# Editing a helical minibinder against a Halothiobacillus acetyltransferase

Let's begin with a tryptophan. It sits on a strand of our target, L-2,4-diaminobutyric acid acetyltransferase from an unclassified Halothiobacillus, amid aromatic side chains and acidic loop residues. Our binder is a 72-residue miniprotein that lays two helices across this site. Every structure here is computed, and every effect on binding is judged from those models rather than measured.

The target: MTKTAYCTPSRQHAVELTQRVQQIKTLDTNSGYLYALMCTHFADYCAIALRENTLIGFVTAYPLPTQPATLFVWQIGVCPKARGKGIARGLLNHIQNRPWFAHIREVQCTIDPLNPASRALFSRWAQDLSGTLTEQPFFTALELGAHHPPEPLISIALPEQPPTQPIEEHPHE

The starting binder: VPLSPLELHKLMLSEFIEALEEIDREGKSKKEAKEAKRKFYNADRKFFLMSLRYGVISEEEFQKIKDNVFGS

Structure prediction before any mutation:
């Protein structure tokens, strides 16, 4: 029985990741250089889905440079033949189970509003995280260049986590 | 010691700026180099925009990058 493995990318995955992004019509293709950096310096914030050693899905993300408790998700994609099998949710589950995710208070992405699958995915993730989803204008068409639609910012504010283990104290003395 | 998110972003940004400058060293004609820089910038436009929006670079620094890519 073929099983999907979720793991951290490494340098060896950068070329295959670039090729998979090119196969997904709803995603902008960034430079191969960006994907190389996502598989090296930012690898700990990214995840890939492998089936029989073939990359079939991915998520690229990083903590915002001046807001490190905010995780910005750059792209999430699943190869067309692997869609409908819960792989995108598996990738997000893998990310939320990373030890550093305990320090995240907000997750963000920009989504083309004409891409209902990605919006539905993030709405579902908000429910799974018990988060509050909001949306606001972000990238304008002018900023993104010729013929690119504007992309709003989707934000999921996470609930405050209780302390990992409360110290036995008597606050009403 | 791991890099902070800001240090990582600055490192990536410096790598992108160096990649743009390296295009000028590849022996292309000026027209070909300009086109290659535009293609690289446009492929990673959101990263440059995020650098400006989150204060990693100033408006002046952002304009210098755009002048390198789109200027005469």
């Amino acid at each position: 029985m073929t099983k999907t493995a979720y793991c951290t990318p490494s340098r060896q995955h950068a070329v295959e990741l670039t090729q998979r992004v090119q196969q997904i019509k709803t995603l902008d293709t960034n430079s191969g250089y960006l994907y190389a950096l996502m598989c090296t310096h930012f690898a700990d914030y990214c995840a890939i889905a492998l089936r029989e050693n073939t990359l079939i899905g991915f998520v690229t993300a990083y903590p915002l440079p001046t807001q490190p408790a905010t995780l910005f998700v750059w792209q999430i994609g699943v190869c067309p033949k692997a869609r409908g099998k819960g792989i995108a949710r598996g990738l997000l589950n893998h990310i939320q189970n990373r030890p550093w995710f305990a320090h995240i208070r907000e997750v963000q992405c920009t989504i083309d509003p004409l891409n209902p699958a990605s919006r539905a995915l993030f709405s579902r993730w908000a429910q799974d995280l018990s988060g509050t989803l909001t949306e606001q204008p972000f990238f304008t068409a002018l900023e993104l260049g010729a013929h690119h639609p504007p992309e709003p910012l989707i934000s999921i504010a996470l609930p405050e986590q209780p302390p990992t283990q409360p110290i036995e104290e008597h606050p009403h003395e | 010691v791991p890099l902070s998110p800001l240090e990582l972003h600055k490192l990536m940004l410096s790598e992108f700026i160096e990649a743009l400058e390296e295009i000028d060293r590849e022996g292309k004609s000026k027209k070909e180099a300009k086109e290659a820089k535009r293609k690289f910038y446009n492929a990673d436009r959101k990263f440059f925009l995020m650098s400006l929006r989150y204060g990693v670079i100033s408006e002046e620094e952002f304009q210098k990058i755009k002048d390198n890519v789109f200027g005469s």

The binder's first helix runs past the target's Pro65, Phe42 and Tyr33. Its second passes Ser31, our tryptophan, Trp74, and the loop carrying Phe138 and Phe139. Edits are always in the binder, and each mutant is compared with its parent, the best design so far.

## Arg16, Leu43, Ala44 and Tyr53

We start with arginine in place of Phe16, leucine in place of Ala43, alanine in place of Asp44 and tyrosine in place of Arg53. The thing to know about this set is that it greatly weakens the predicted interaction.

On the first helix, Phe16 covers the target's Tyr33, Leu34 and Leu37, whereas arginine only grazes Leu34. On the second, positions 43 and 44 lose their hydrogen bonds to the target's Asn30 and Ser31. Tyr53 still reaches target Glu143, with a hydrogen bond replacing a salt bridge. Any of these changes could contribute.

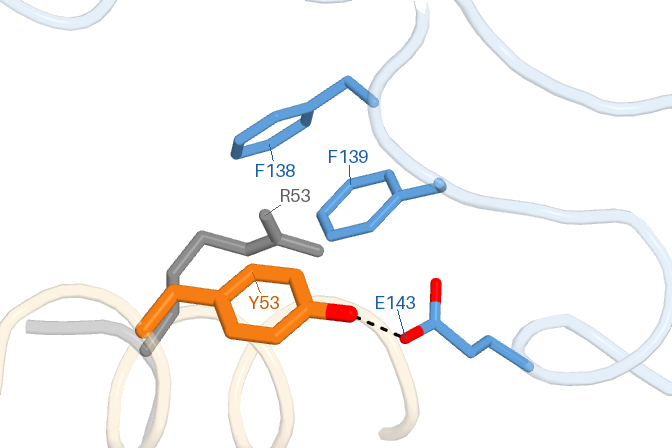
Tyrosine in place of Arg53 beside Phe138, Phe139 and Glu143, with the old side chain gray, the new one orange and target residues blue. Dashes in these pictures mark polar contacts in a single prediction; the text counts only contacts that most of the models share.

## Isoleucine in place of Tyr54

For this mutant, binding probably deteriorates. Tyr54, late in the second helix, lies against the target's Leu64, Gln67 and Phe138, and its backbone hydrogen-bonds to Thr66. Isoleucine touches only Pro65, so a short, branched side chain seems unable to span the same space.

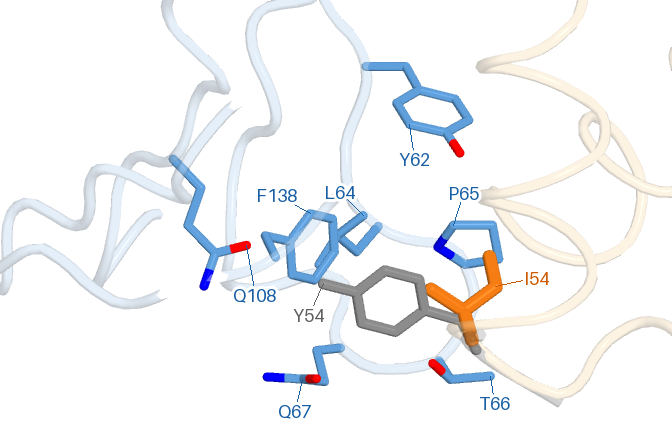
Isoleucine in place of Tyr54, with target Tyr62, Leu64 through Gln67, Gln108 and Phe138.

## Arginine in place of His9

This mutant's affinity is estimated to be lower than the parent's. Yet arginine, like histidine at this first-helix position, hydrogen-bonds to the target's Tyr62 and rests against Tyr62 and Pro65. Binder Tyr54 does let go of target Gln67, but the contacts offer no clear explanation.

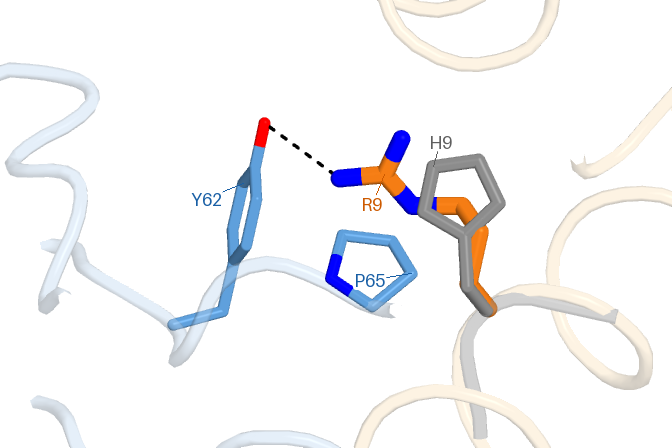
Arginine in place of His9, beside target Tyr62 and Pro65.

## Tyr6, Arg12, Asn45 and Ile46

Together, tyrosine in place of Leu6, arginine in place of Met12, asparagine in place of Arg45 and isoleucine in place of Lys46 sharply weaken predicted binding. The model cannot place this binder reliably, so we can only inspect the parent.

There, Leu6 touches the target's Pro65, Met12 meets Leu37 and Phe42, Arg45 bonds to the backbone of Glu143, and Lys46 forms salt bridges with Asp28 and Glu151. A charge at the greasy Met12 site could be costly, but nothing isolates it.

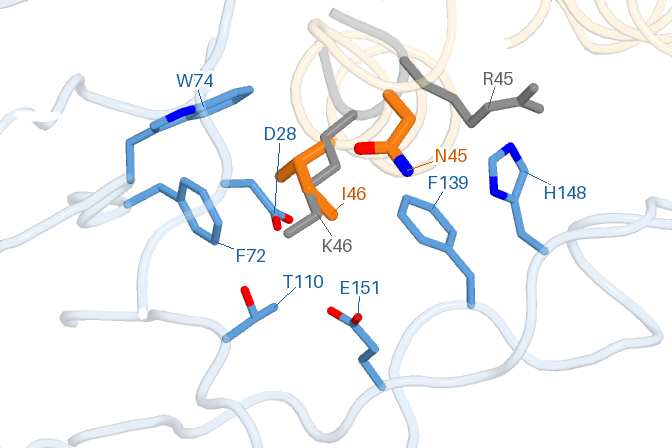
Isoleucine in place of Lys46 and asparagine in place of Arg45, with target residues including Asp28, Trp74 and Glu151.

## Proline in place of Lys46

The thing to know about this edit is that it leaves the predicted interaction about where it is. Proline gives up the salt bridges and merely brushes the target's Trp74, Phe139 and Leu144. It also tends to disturb helices, so the contacts don't explain this tolerance. Those salt bridges may be worth less than they appear. With no gain, we keep lysine.

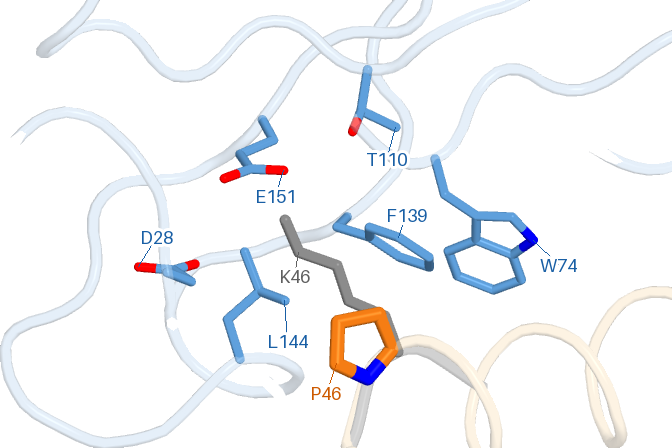
Proline in place of Lys46, with target residues including Asp28, Trp74, Phe139 and Glu151.

## Lysine in place of Ala19

For this mutant, binding probably improves. Ala19, on the first helix, has no lasting contact, while lysine reaches the target's Tyr33. Its long hydrocarbon stem can lie against a ring while its charge stays in water, which may explain the gain. Binder Met12 also picks up target Met38. This mutant becomes the parent.

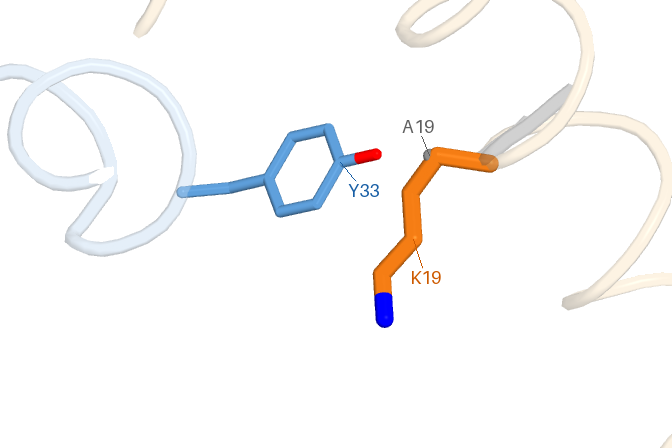
Lysine in place of Ala19, beside target Tyr33.

## Leucine in place of Phe16

Here affinity is estimated to be close to the parent's. Leucine covers the same target residues, Tyr33, Leu34 and Leu37, suggesting that this patch accepts hydrophobic bulk with or without a ring. The parent stays as it is.

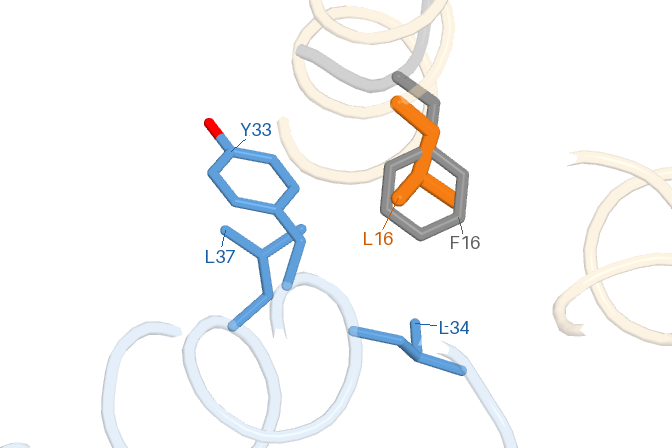
Leucine in place of Phe16, against target Tyr33, Leu34 and Leu37.

## Leucine in place of Glu15

This edit has little effect on predicted binding. In the current parent, Glu15 on the first helix touches the target's Tyr33, Leu37 and His41, and hydrogen-bonds to that histidine. Leucine retains only Tyr33. Perhaps the bond barely repays the cost of taking a carboxylate out of water. We keep glutamate.

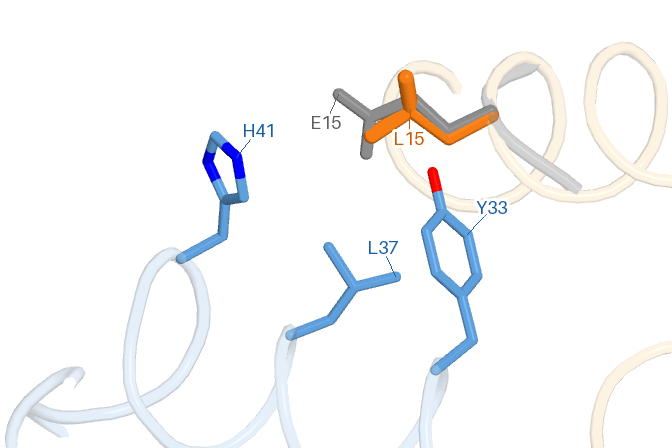
Leucine in place of Glu15, with target Tyr33, Leu37 and His41.

## Tyr11, Lys16, Ile49 and Ala56

Now take tyrosine in place of Leu11, lysine in place of Phe16, isoleucine in place of Leu49 and alanine in place of Val56. The thing to know about this combination is that it severely weakens the modelled interaction.

Position 11 loses the target's His41, Lys16 leaves the hydrophobic patch, and loop position 56 loses target Pro65. Ile49 preserves its contacts with target Phe139 and Glu143. Notice that a positive charge at 16 again accompanies a large loss, though again among other edits.

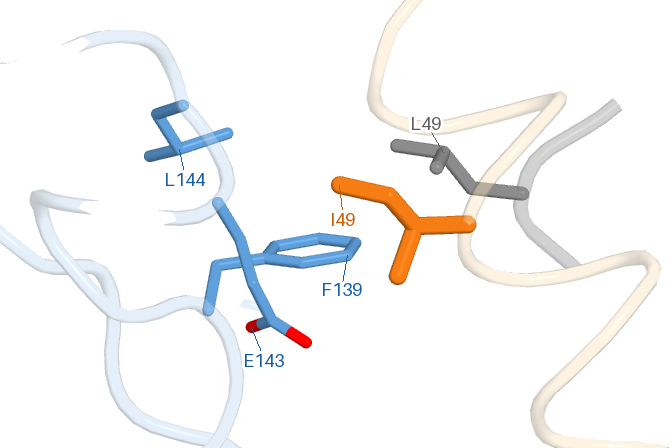
Isoleucine in place of Leu49, near target Phe139, Glu143 and Leu144.

## Tryptophan in place of His9

For this mutant, binding probably worsens. Tryptophan still leans on the target's Tyr62 and Pro65, but the hydrogen bond to Tyr62 goes, as does a backbone bond between binder Leu6 and Pro65. Since arginine keeps the Tyr62 bond and also fares worse, size may be the shared problem.

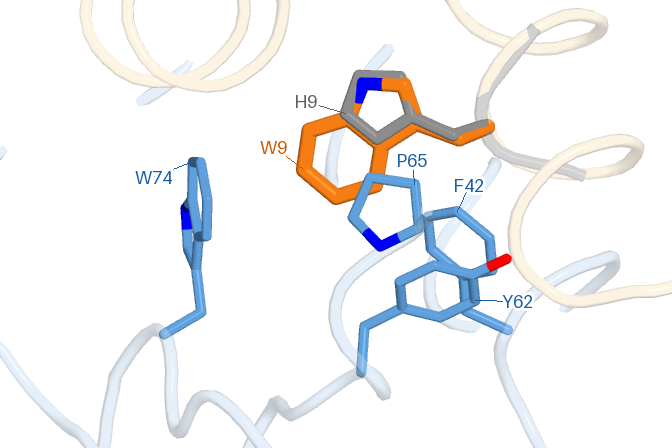
Tryptophan in place of His9, with target Phe42, Tyr62, Pro65 and Trp74.

## Tyrosine in place of Phe40

This mutant's affinity is estimated to fall below the parent's. Phe40, on the second helix, touches the target's Ser31 and Tyr33, and tyrosine keeps only Ser31. Binder Met12 and Glu15 also lose target Met38 and Leu37, respectively. The added hydroxyl may unsettle the packing of both helices.

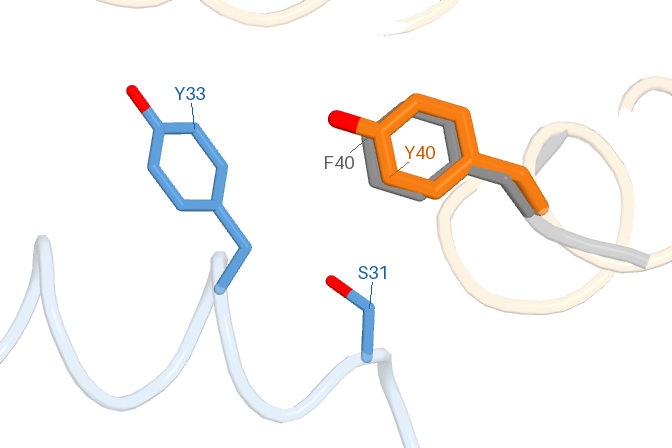
Tyrosine in place of Phe40, beside target Ser31 and Tyr33.

## Proline in place of Leu49

This edit weakens predicted binding. Proline still touches the target's Phe139 and Glu143, and nearby binder residues even gain contacts. Farther away, though, the first helix loses contacts with target Pro68 and Met38 and its backbone bond to Pro65. Proline may distort the second helix here, although its tolerance at 46 warns against a general rule.

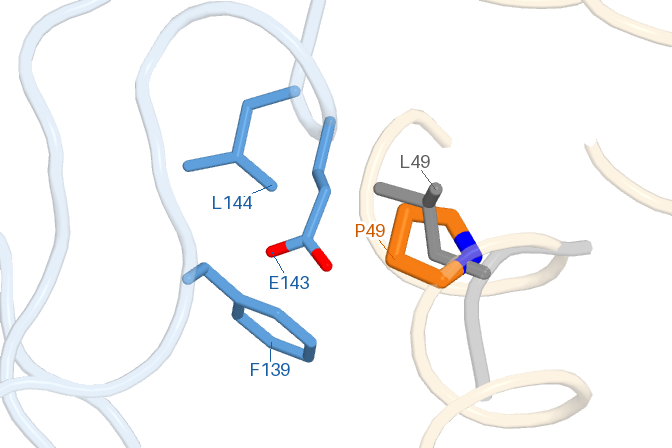
Proline in place of Leu49, near target Phe139, Glu143 and Leu144.

## Phenylalanine in place of Leu6

The thing to know about this edit is that it strengthens the predicted interaction. Near the start of the first helix, phenylalanine preserves the packing and backbone hydrogen bond with the target's Pro65, and extends to Thr66. Aromatic rings sit well against proline, and the broader coverage plausibly helps. We carry this mutant forward.

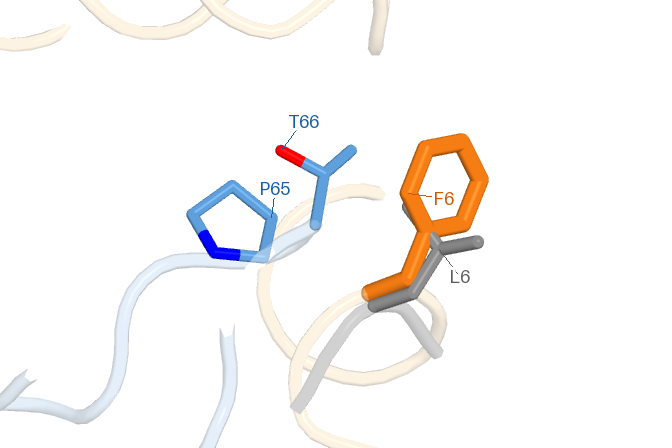
Phenylalanine in place of Leu6, against target Pro65 and Thr66.

## Val5, Tyr15, Gly43 and Phe45

For the mutant with valine in place of Pro5, tyrosine in place of Glu15, glycine in place of Ala43 and phenylalanine in place of Arg45, binding probably deteriorates a great deal.

The whole binder shifts. Position 5 moves from the target's Pro63 and Pro68 to Phe42, Tyr62 and Pro65. Tyr15 lacks the bond to target His41, Phe45 lacks the bond to target Glu143, and Phe6 loses its backbone bond. New contacts, including Gly43's backbone bond to target Thr29, apparently don't compensate.

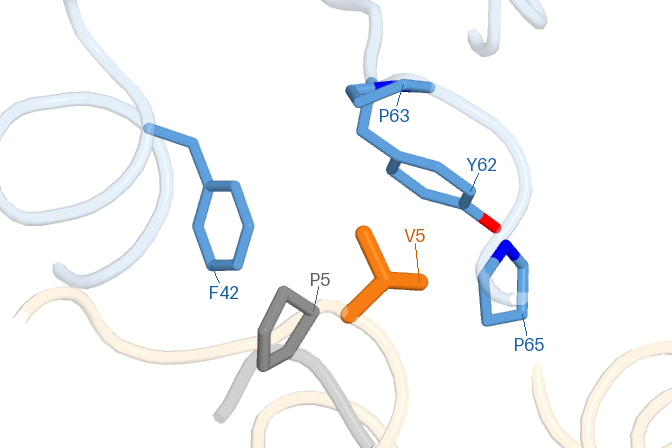
Valine in place of Pro5, with the old binder laid onto the new pose, near target Phe42, Tyr62, Pro63 and Pro65.

## Tyr6, Tyr16, Pro46 and His49

With tyrosine in place of Phe6, tyrosine in place of Phe16, proline in place of Lys46 and histidine in place of Leu49, affinity is estimated to be lower than the parent's.

Both tyrosines preserve their predecessors' contacts. Pro46 drops the salt bridges, His49 loses target Phe139, and binder Phe47 comes off target Trp74. Since Pro46 alone is tolerated in an earlier parent, the other edits or their combination seem likelier causes.

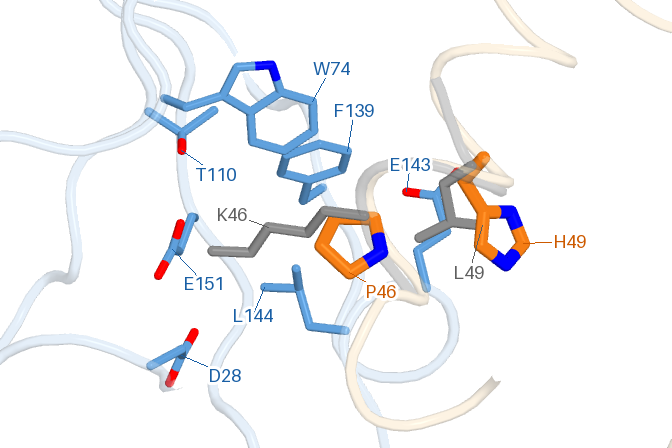
Proline in place of Lys46 and histidine in place of Leu49, with target residues including Trp74, Phe139 and Glu143.

## Leu16, Lys36, Phe41 and Met57

Together, leucine in place of Phe16, lysine in place of Ala36, phenylalanine in place of Tyr41 and methionine in place of Ile57 improve predicted binding.

Leu16, roughly neutral alone earlier, touches the target's Tyr33 and Leu37. Positions 36 and 41 on the second helix and 57 in a loop have no persistent target contacts before or after. Binder His9 trades its hydrogen bond to target Tyr62 for one to the backbone of Pro63, and gains Phe42, but that also happens in the previous mutant. The contacts leave the gain unexplained, and all four edits enter the parent.

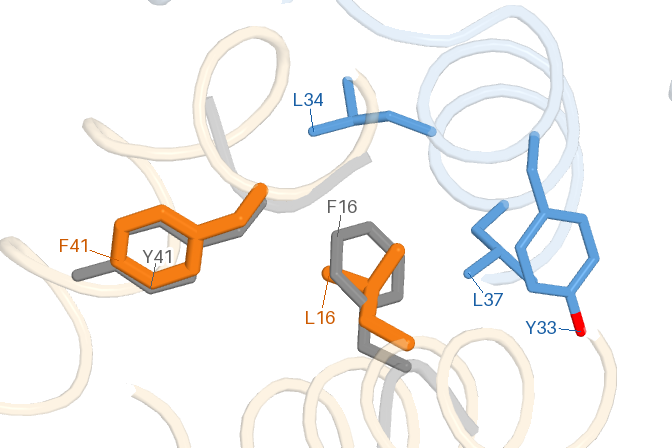
Leucine in place of Phe16 and phenylalanine in place of Tyr41, with target Tyr33, Leu34 and Leu37.

## Arg40, Lys43, Pro44 and Thr54

Consider arginine in place of Phe40, lysine in place of Ala43, proline in place of Asp44 and threonine in place of Tyr54. The thing to know about these edits is that they greatly weaken the predicted interaction.

Arg40 comes away from the target, Lys43 loses the backbone bond to target Asn30, and Pro44 cannot reproduce aspartate's bonds to target Ser31. Thr54 gives up target Leu64, though its backbone bonds to Thr66. As in our first mutant, losing the grip on Asn30 and Ser31 accompanies a large drop.

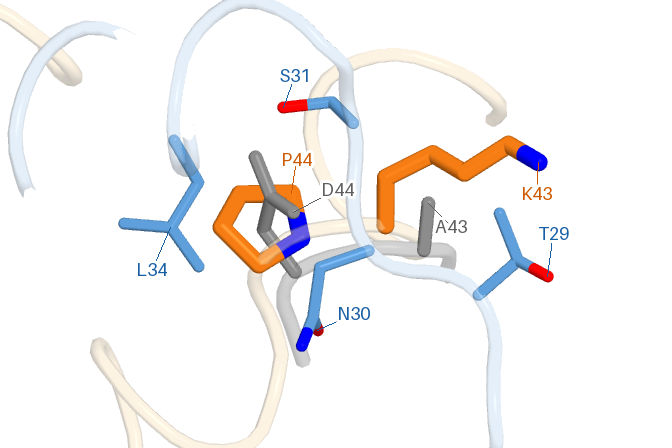
Lysine in place of Ala43 and proline in place of Asp44, near target Thr29, Asn30, Ser31 and Leu34.

## Tyr8, Gln16, Val40 and Phe46

For the mutant with tyrosine in place of Leu8, glutamine in place of Leu16, valine in place of Phe40 and phenylalanine in place of Lys46, binding probably deteriorates sharply.

No dependable placement emerges. In the parent, Leu8 touches target Phe42, Lys46 lies against target Trp74, and Leu16 and Phe40 both meet target Tyr33. Making one of that pair polar and shrinking the other could undermine the patch, but we cannot separate the edits.

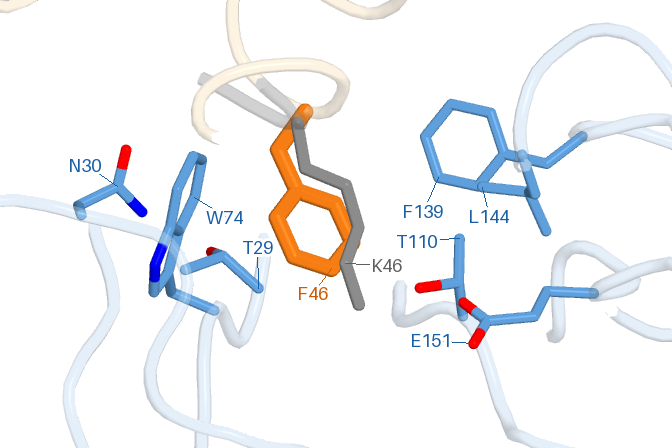
Phenylalanine in place of Lys46, with target residues including Trp74, Phe139, Leu144 and Glu151.

## What this target wants

The best design overall carries Phe6, Leu16, Lys19, Lys36, Phe41 and Met57. It is predicted to bind far better than the starting binder, with a confidently modelled interface.

Its sequence: VPLSPFELHKLMLSELIEKLEEIDREGKSKKEAKEKKRKFFNADRKFFLMSLRYGVMSEEEFQKIKDNVFGS

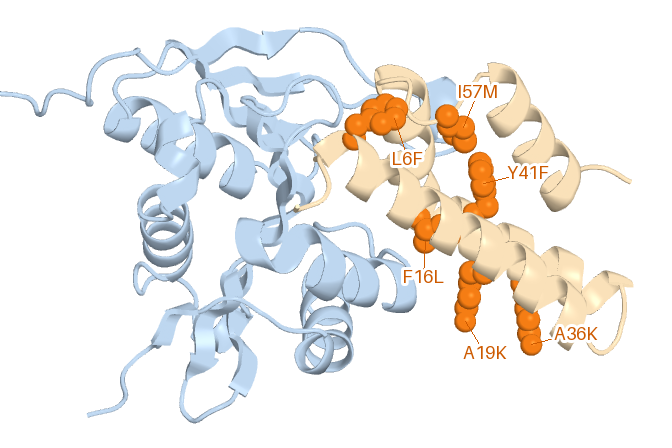
The final complex, with the target pale blue, the binder pale orange and side chains that differ from the start as orange spheres.

On the first helix, the predictions favor phenylalanine at 6 against the target's Pro65 and Thr66, and compact histidine at 9. Around target Tyr33 and Leu37, they favor leucine or phenylalanine at 16, with lysine at 19 reaching Tyr33. Binder Met12 supplies hydrophobic contact nearby, though it is never tested alone.

On the second helix, they favor phenylalanine at 40, leucine at 49 and tyrosine at 54. Small Ala43 and hydrogen-bonding Asp44 look worth preserving beside the target's Asn30 and Ser31, on evidence from combined edits. Binder Phe47 and Met50 cover the aromatic cluster around target Trp74 and remain untested. The charged side chains at 15 and 46 appear more negotiable.

The predictions argue against arginine or tryptophan at 9, tyrosine at 40, proline at 49 and short side chains at 54. More tentatively, they argue against a charge at 12 or 16, where the target offers a largely hydrophobic surface.